Side-chain swaps in an antibody against an anti-sigma factor antagonist

The target is an anti-sigma factor antagonist from Verrucomicrobiota, or possibly one domain of it: MKIEHDGTNLRVSEIGELNAVNASQFRDEVRAAMPRTPTSIEIDLTDTKFVDSSGLGALFALYKAANHSRDGVTLRLLNPRPPIQQLFELTQLHQLYEIARR

The starting antibody Fv, numbered sequentially along each chain, is: VH: QVHLEESGGGLVKPGGSLRLSCVASGFTFSDYSMSWIRQAPGKGLEWLSYIAHNGKLISNADSMKGRFTISRDNARSSLYLQVHSLRVEDTAVYYCARVIRGKTSPSVYFDHWGQGTLVTVSS VL: QSALTQPPSASGTPGQRVTISCSGSSSNIGFYSVHWYQQLPGTAPKLLIYSNNKRPSGVPDRFSGSRSGTSASLAISGLRSEDEADYYCAAFELLIIGHVFGTGTKVTVL

Predicted complex (target, then binder):
């Protein structure tokens, strides 16, 4: 997992899987790296092969943390593979995060 | 109007198998996720499975645990549930339902249900 | 396996108001909207209330719903004999990527 800052913009990449094994660590590391006043948080899922309920829970907790710090933070899930995008639609997480290609 | 009709229930011995079908009409079936729900006699509703509109994402309750397989045929506007290794506790009315997802808030619900098909598992 | 908790029964005389509670958790009602289904004796369930408080076409306005925190409530005002049915709350459950129903409430009209 790689975390990069560009000012108040945060980008997280190189995520192989989000599951019960790593979901808490993912959540805690991203939260700790979050700027005090974030403009955007982008979770790059290009390399992501699998997401389970623990991973969804981590993304939900991150959404809550970002909205607690300020209103108007742009949250994006980048490049999800089709099965994972369908999972976001089934669970309605796509209403909390913008799904985008980059 | 939206109509869902289940079939394929009946009397089966323990260890047996059935294929339940649900034929949809009155809407574009391939635009909607679908679900199976069951109800044992005198008991409440139990969600079994979701299948996405294109058939490529499936979520199953733990009670299905590799014994039940959901599938769909969009060309025939049909939803299926293949049930294997049936047990007495699988005796229930099985319903198919159309899944709706809310547009403005996290919301998932069943706006139309079939009338159900009865599966009785008895020796 | 996990279910939303409802009282097993509720009763009233015609014209009375009956309320049915539904209790869940942060991973279902705390995040997702609550829906209510009516099941008349011998019939399939029917959508009664969706997205906490919205009524489908054909459902009388004497049925109303609300959600607060991890709980929800269905109210039936002006109780009528045709309201005698089982009522189920329901919500999506994140932890199983699936749906949970309430334990069900039988409403009896006296």
């Amino acid at each position: 997992m790689k975390i990069e800052h560009d000012g108040t913009n945060l980008r997280v990449s190189e995520i192989g899987e989000l599951n019960a094994v790593n979901a808490s660590q993912f959540r805690d590391e991203v939260r700790a790296a979050m700027p005090r006043t974030p403009t955007s948080i982008e979770i790059d899922l290009t390399d992501t092969k699998f997401v389970d309920s623990s991973g969804l829970g981590a993304l939900f907790a991150l959404y809550k943390a970002a909205n607690h710090s300020r209103d108007g933070v742009t949250l994006r899930l980048l490049n999800p593979r089709p099965p994972i995008q369908q999972l976001f639609e089934l669970t309605q997480l796509h209403q909390l995060y913008e799904i985008a290609r980059r | 109007q939206v109509h869902l009709e289940e079939s394929g229930g009946g009397l089966v011995k323990p260890g047996g198998s059935l294929r339940l079908s649900c034929v949809a009409s009155g809407f574009t079936f391939s635009d909607y996720s679908m679900s199976w729900i069951r109800q044992a006699p005198g008991k409440g509703l139990e969600w079994l499975s979701y299948i996405a509109h294109n058939g490529k994402l499936i979520s199953n309750a733990d009670s299905m645990k590799g014994r039940f397989t959901i599938s769909r045929d969009n060309a025939r506007s049909s939803l299926y549930l293949q049930v294997h290794s049936l047990r007495v506790e699988d005796t229930a009315v099985y319903y198919c339902a159309r899944v709706i997802r809310g547009k403005t808030s996290p919301s998932v619900y069943f706006d139309h249900w079939g009338q159900g098909t009865l599966v009785t598992v008895s020796s | 396996q996990s279910a939303l908790t409802q009282p097993p029964s509720a009763s009233g005389t015609p014209g009375q108001r009956v309320t049915i509670s539904c209790s869940g958790s942060s991973s279902n009602i705390g995040f997702y909207s609550v829906h209510w289904y009516q099941q008349l004796p011998g019939t399939a369930p029917k959508l009664l209330i969706y997205s906490n408080n919205k009524r489908p076409s054909g459902v009388p306005d004497r049925f109303s719903g609300s959600r607060s925190g991890t709980s929800a409530s269905l109210a039936i005002s002006g109780l009528r004999s045709e309201d005698e049915a089982d009522y189920y709350c329901a919500a999506f459950e994140l932890l199983i990527i699936g749906h949970v129903f309430g334990t069900g409430t039988k409403v009896t009209v006296l």

Every structure and binding outcome here comes from computation, and nothing has been measured.

1. We begin with heavy-chain N54D/L57K in CDR-H2, where N54 hydrogen-bonds to target Q86 and L57 rests against target Q86, L87 and L90. The predicted effect is neutral, so we keep the starting design. D54 finds no steady partner, K57 retains only L90, and light-chain I97 loses two contacts. A new hydrogen bond from heavy-chain R101 to the target's L90 backbone may compensate.

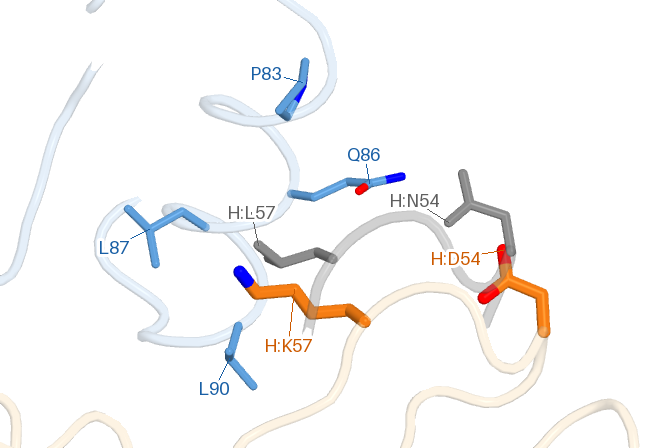
Heavy-chain N54D/L57K beside target Q86, L87 and L90, with old side chains gray, new ones orange and target residues blue. Dashes in these pictures mark polar contacts in a single prediction; some don't hold up in repeat predictions, and the text doesn't count them.

2. Next we pair heavy-chain G102P with light-chain L94M. G102, in CDR-H3, makes a backbone hydrogen bond to target Q95, while L94, in CDR-L3, lies against target L56 and F60. Here the predicted effect is negative, and the complex cannot be placed reliably. Proline may restrict the loop, or flexible methionine may fit the hydrophobic patch less well.

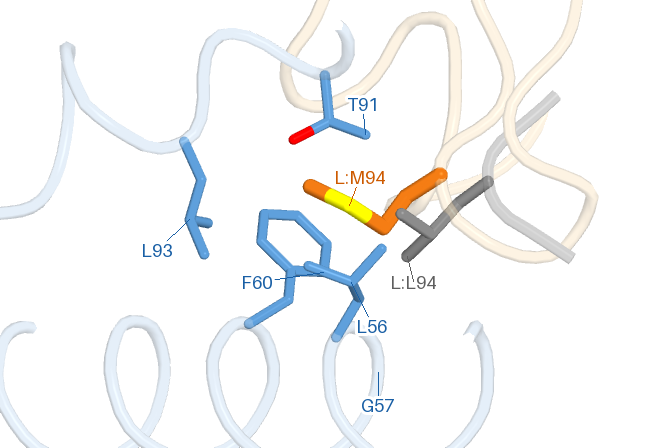
Light-chain L94M near target L56 and F60.

3. Heavy-chain P106R replaces a CDR-H3 proline that only grazes target Q92 and Q95. The swap has essentially no predicted effect, and we leave it behind. Arginine reaches both glutamines and hydrogen-bonds to Q95, but the bonds from heavy-chain N54 and G102 disappear, so gains and losses probably cancel.

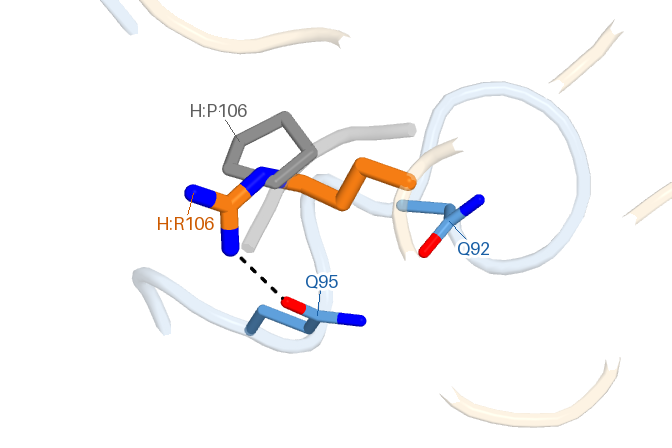
Heavy-chain P106R near target Q92 and Q95.

4. Now take heavy-chain G102S with light-chain I97E. The glycine's backbone bonds to target Q95, and I97, in CDR-L3, sits against target S53, L56 and L87. The predicted effect is strongly negative, with no dependable pose. Burying a charge against leucines is costly, which makes the glutamate a suspect, though the serine may contribute.

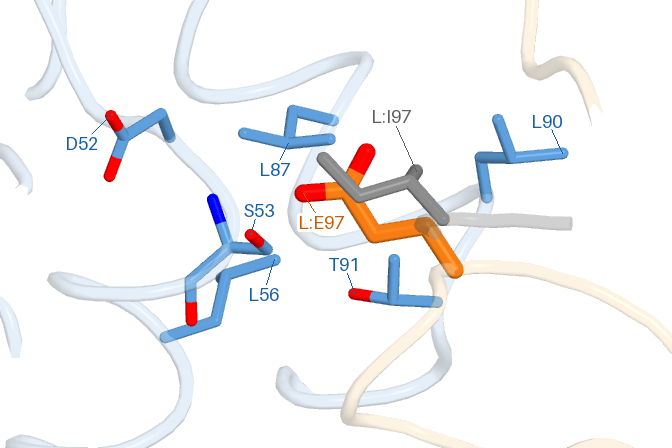
Light-chain I97E near target S53, L56 and L87.

5. This mutant combines heavy-chain T104S with light-chain Y32F. T104, in CDR-H3, brushes target Q95, and Y32, in CDR-L1, hydrogen-bonds to the backbone of target T91. We get a large negative predicted effect and an uncertain arrangement of the chains. Phenylalanine keeps the ring but lacks the hydroxyl, so losing that bond is a plausible cause, although the swaps are not separated.

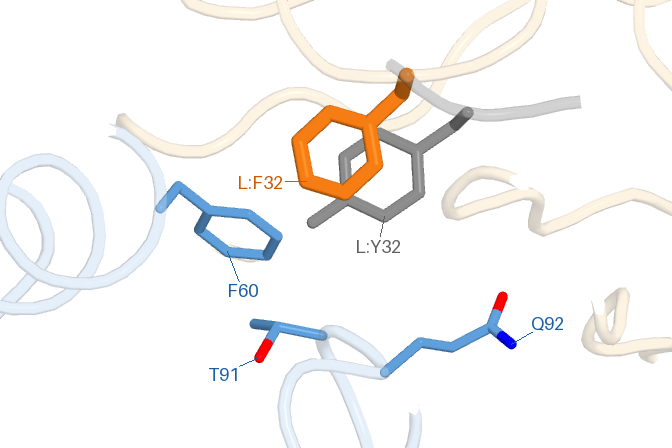
Light-chain Y32F near target F60, T91 and Q92.

6. We try heavy-chain G102A with light-chain I97E, again changing the glycine that bonds to target Q95 and the isoleucine against target S53, L56 and L87. The predicted effect is sharply negative, and no pose is trustworthy. Alanine and serine give the same result, which fits the shared glutamate being at fault, but both mutants also remove the glycine.

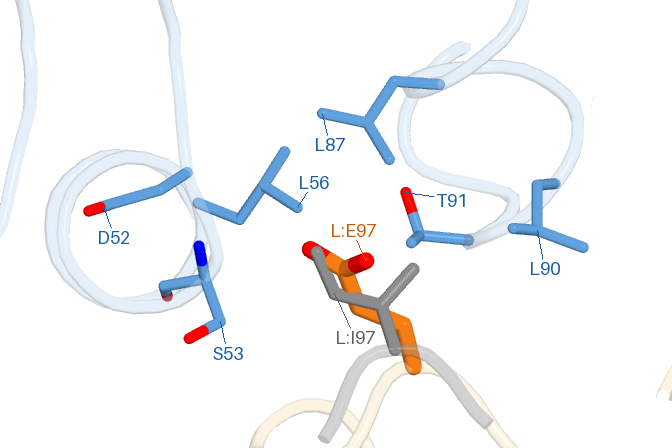
Light-chain I97E among target L56, L87 and L90.

7. Light-chain Y32E/F92L changes two aromatic residues at target T91: Y32 bonds to its backbone, and F92, in CDR-L3, presses against it. For this pair the predicted effect is heavily negative, and the binding geometry is unresolved. Two smaller side chains, one charged, probably cannot cover the threonine as the rings do.

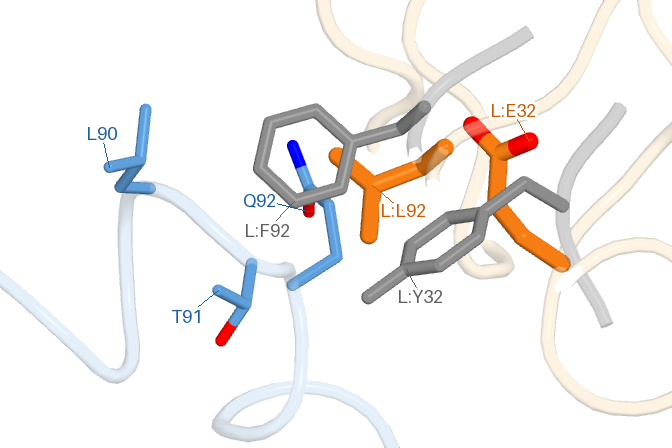
Light-chain Y32E/F92L near target L90, T91 and Q92.

8. Consider heavy-chain G102E with light-chain F31L. G102 has its backbone bond to target Q95, and F31, in CDR-L1, contacts target F60 and L96. The predicted effect is negligible, so the best design so far stands. L31 keeps only F60, while E102 makes backbone bonds to target Q92 and Q95, and heavy-chain K103 adds one to Q95. Position 102 can evidently hold a side chain, which strengthens the suspicion against light-chain I97E.

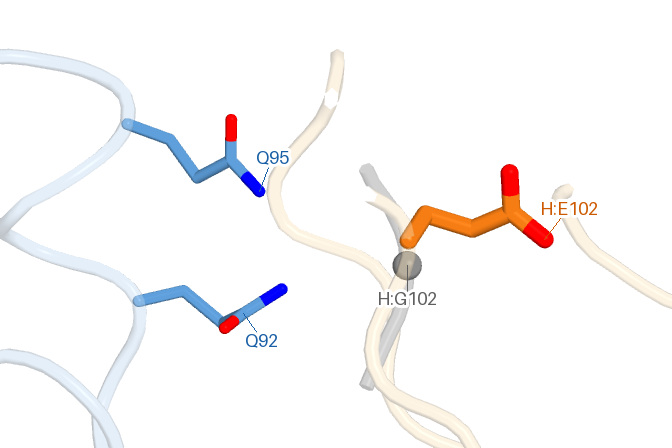
Heavy-chain G102E near target Q92 and Q95.

9. Light-chain F92L now appears alone, replacing the ring against target T91. Its predicted effect is negative, and it leaves no reliable pose. Leucine is still hydrophobic, so the ring's size or flat shape seems to matter. The penalty is smaller than in mutant 7, suggesting that light-chain Y32E does harm of its own there.

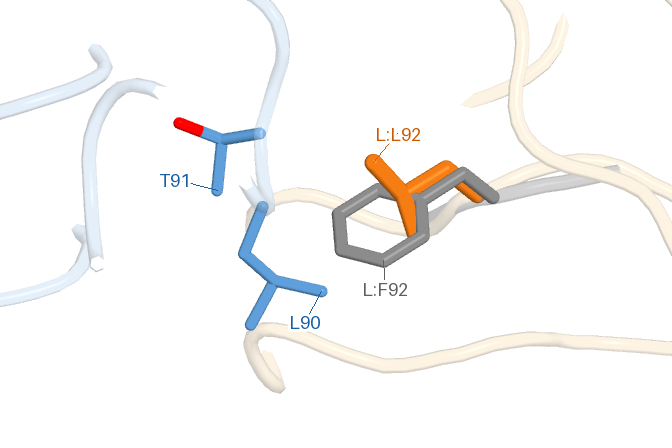
Light-chain F92L near target L90 and T91.

10. Heavy-chain S105A removes the hydroxyl from a CDR-H3 serine whose backbone bonds to target Q95. The predicted effect comes out neutral, and we keep the serine. Alanine loses the bond and only skims target Q92 and Q95, so this particular bond appears dispensable.

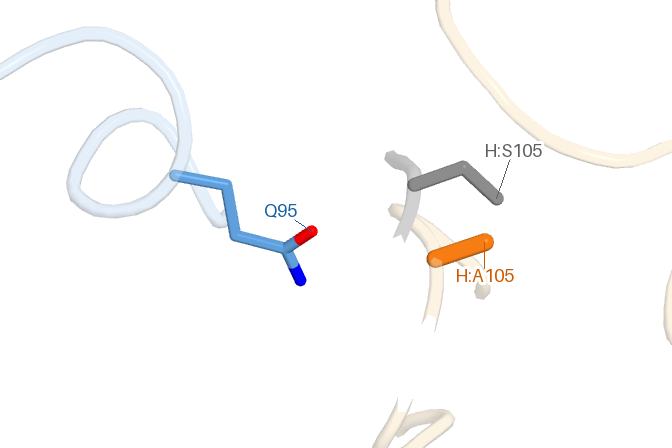
Heavy-chain S105A near target Q95.

11. We combine heavy-chain R101N with light-chain Y32R. R101, in CDR-H3, leans on target Q92, and Y32 bonds to the target's T91 backbone. The result is a strongly negative predicted effect, without a credible pose. All three replacements of Y32 have accompanied large losses, which implicates the tyrosine, although each comes with a second swap.

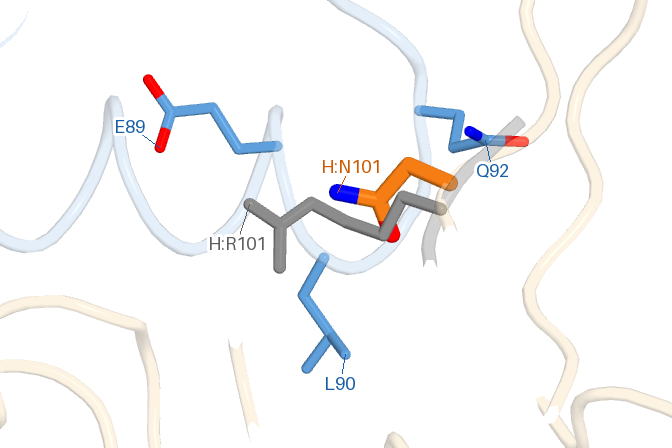
Heavy-chain R101N near target E89, L90 and Q92.

12. In heavy-chain S33D/V108I, the CDR-H1 serine has no steady target contact, and the CDR-H3 valine only just reaches target L90 and Q92. The predicted effect is positive, and this becomes the best design so far. I108 now packs against Q92 as heavy-chain R101 lets go of it, while D33 grazes L90. Isoleucine's extra carbon may fill a gap, but the aspartate could share the credit.

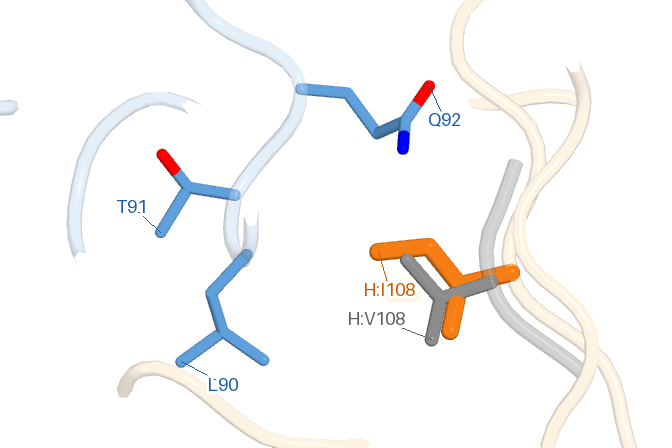
Heavy-chain V108I near target L90, T91 and Q92.

13. On that background we make heavy-chain R101I, where the arginine now has only glancing contact with target E89, L90 and Q92. The predicted effect is strongly positive, and we carry the swap forward. Isoleucine touches those residues just as lightly, so its own contacts do not explain the gain. Heavy-chain P106 and light-chain F31 now reach target Q92, and light-chain F92 reaches target L90, although heavy-chain G102 loses its bond to target Q95. A compact, uncharged side chain may let the neighbouring loops settle closer.

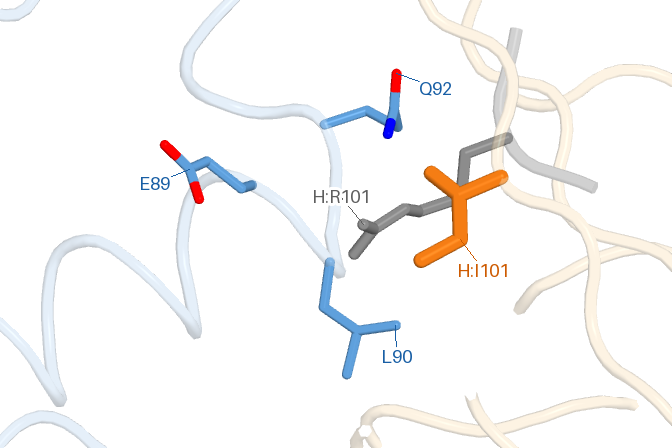
Heavy-chain R101I near target E89, L90 and Q92.

14. Heavy-chain Y50F/N54I takes us back to CDR-H2, where Y50 lies against target L90 and N54 hydrogen-bonds to target Q86. This time the predicted effect is negative, so we keep both original residues. F50 still meets L90 and I54 bonds to Q86 through its backbone, but light-chain F92 loses L90. Removing two polar groups may subtly disturb the fit, though we cannot tell which swap matters.

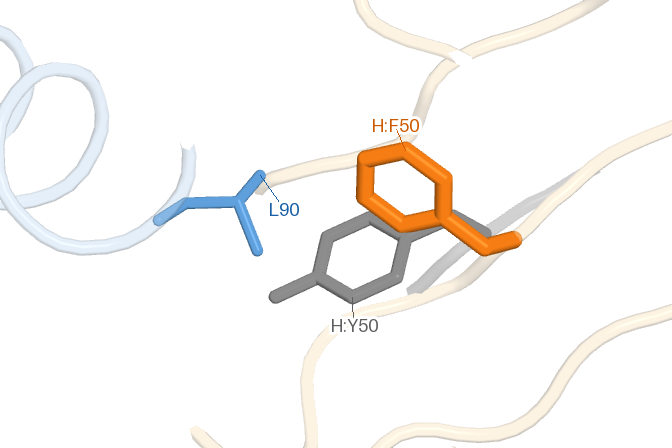
Heavy-chain Y50F near target L90.

15. We pair heavy-chain N54F with light-chain L94F. N54 bonds to target Q86, and in the best design so far L94 nestles among target L56, F60, T91 and L93. The predicted effect is negative by a wide margin. F54 packs against Q86 without the bond, F94 keeps only F60, and light-chain F31 loses target Q92. Since mutant 1 tolerates losing the Q86 bond, poor fit of a bulky ring seems likelier, particularly at light-chain position 94.

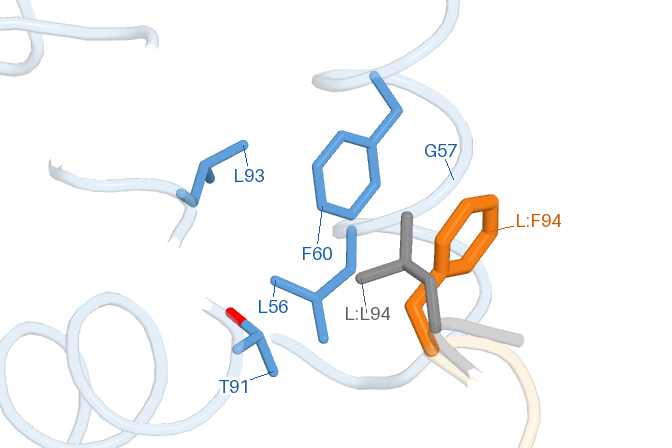
Light-chain L94F near target L56, F60, T91 and L93.

16. Heavy-chain A52S/T104G changes two residues with marginal contacts, A52 in CDR-H2 with target Q86 and T104 with target Q95. Together they have a positive predicted effect, and we keep both. The pose shifts: S52 has no steady contact, but heavy-chain G104 and G102 make backbone bonds to Q95, I101 meets target Q92, and P106 meets target L96. Meanwhile, heavy-chain N54 and S105 lose their bonds, and L57 leaves target L87. Glycine's flexibility may help the loop turn its backbone toward Q95, though the serine's role is untested.

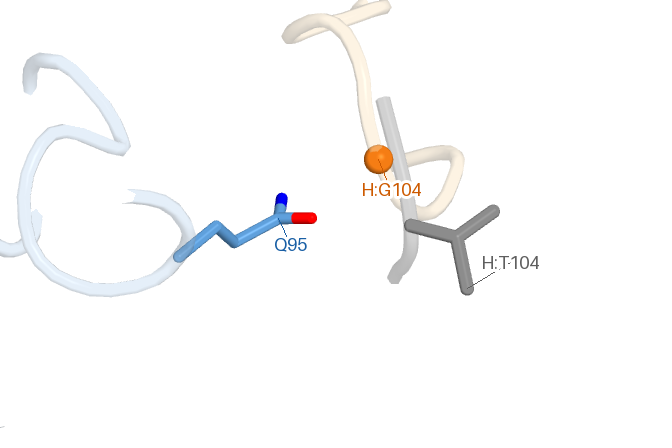
Heavy-chain T104G near target Q95, with the old binder laid onto the new pose.

The best design overall is mutant 16, with heavy-chain S33D/A52S/R101I/T104G/V108I and an unchanged light chain. It is predicted to bind far better than the start, and its modelled interface is well defined: VH: QVHLEESGGGLVKPGGSLRLSCVASGFTFSDYDMSWIRQAPGKGLEWLSYISHNGKLISNADSMKGRFTISRDNARSSLYLQVHSLRVEDTAVYYCARVIIGKGSPSIYFDHWGQGTLVTVSS VL: QSALTQPPSASGTPGQRVTISCSGSSSNIGFYSVHWYQQLPGTAPKLLIYSNNKRPSGVPDRFSGSRSGTSASLAISGLRSEDEADYYCAAFELLIIGHVFGTGTKVTVL

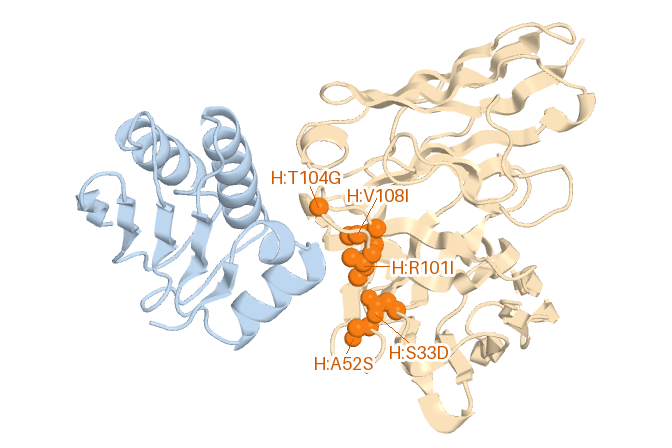
The whole final complex, with the target pale blue, the binder pale orange and side chains that differ from the start as orange spheres.

So what does this target want? The predictions favor hydrophobic cover for its helical residues L56, F60, L90 and T91. Light-chain F31, Y32, F92, L94 and I97 provide most of it, with heavy-chain Y50 and L57 against target L90. They favor an aromatic ring at light-chain 92 and, on evidence from paired swaps, tyrosine at 32 for its bond to the target's T91 backbone, leucine at 94 and an uncharged, aliphatic residue at 97.

Around target Q92, the predictions favor isoleucine at heavy-chain 101, the clearest single gain, and probably at 108 as well. Target Q95 is met by backbone hydrogen bonds, which heavy-chain G102 and G104 supply in the final model, while the bond from heavy-chain N54 to target Q86 appears optional.

The predictions argue against shrinking light-chain F92 and, less directly, against replacing light-chain Y32, putting a charge at light-chain 97 or crowding light-chain 94 with a ring. They also give no reward to a new hydrogen bond that comes at the cost of existing ones.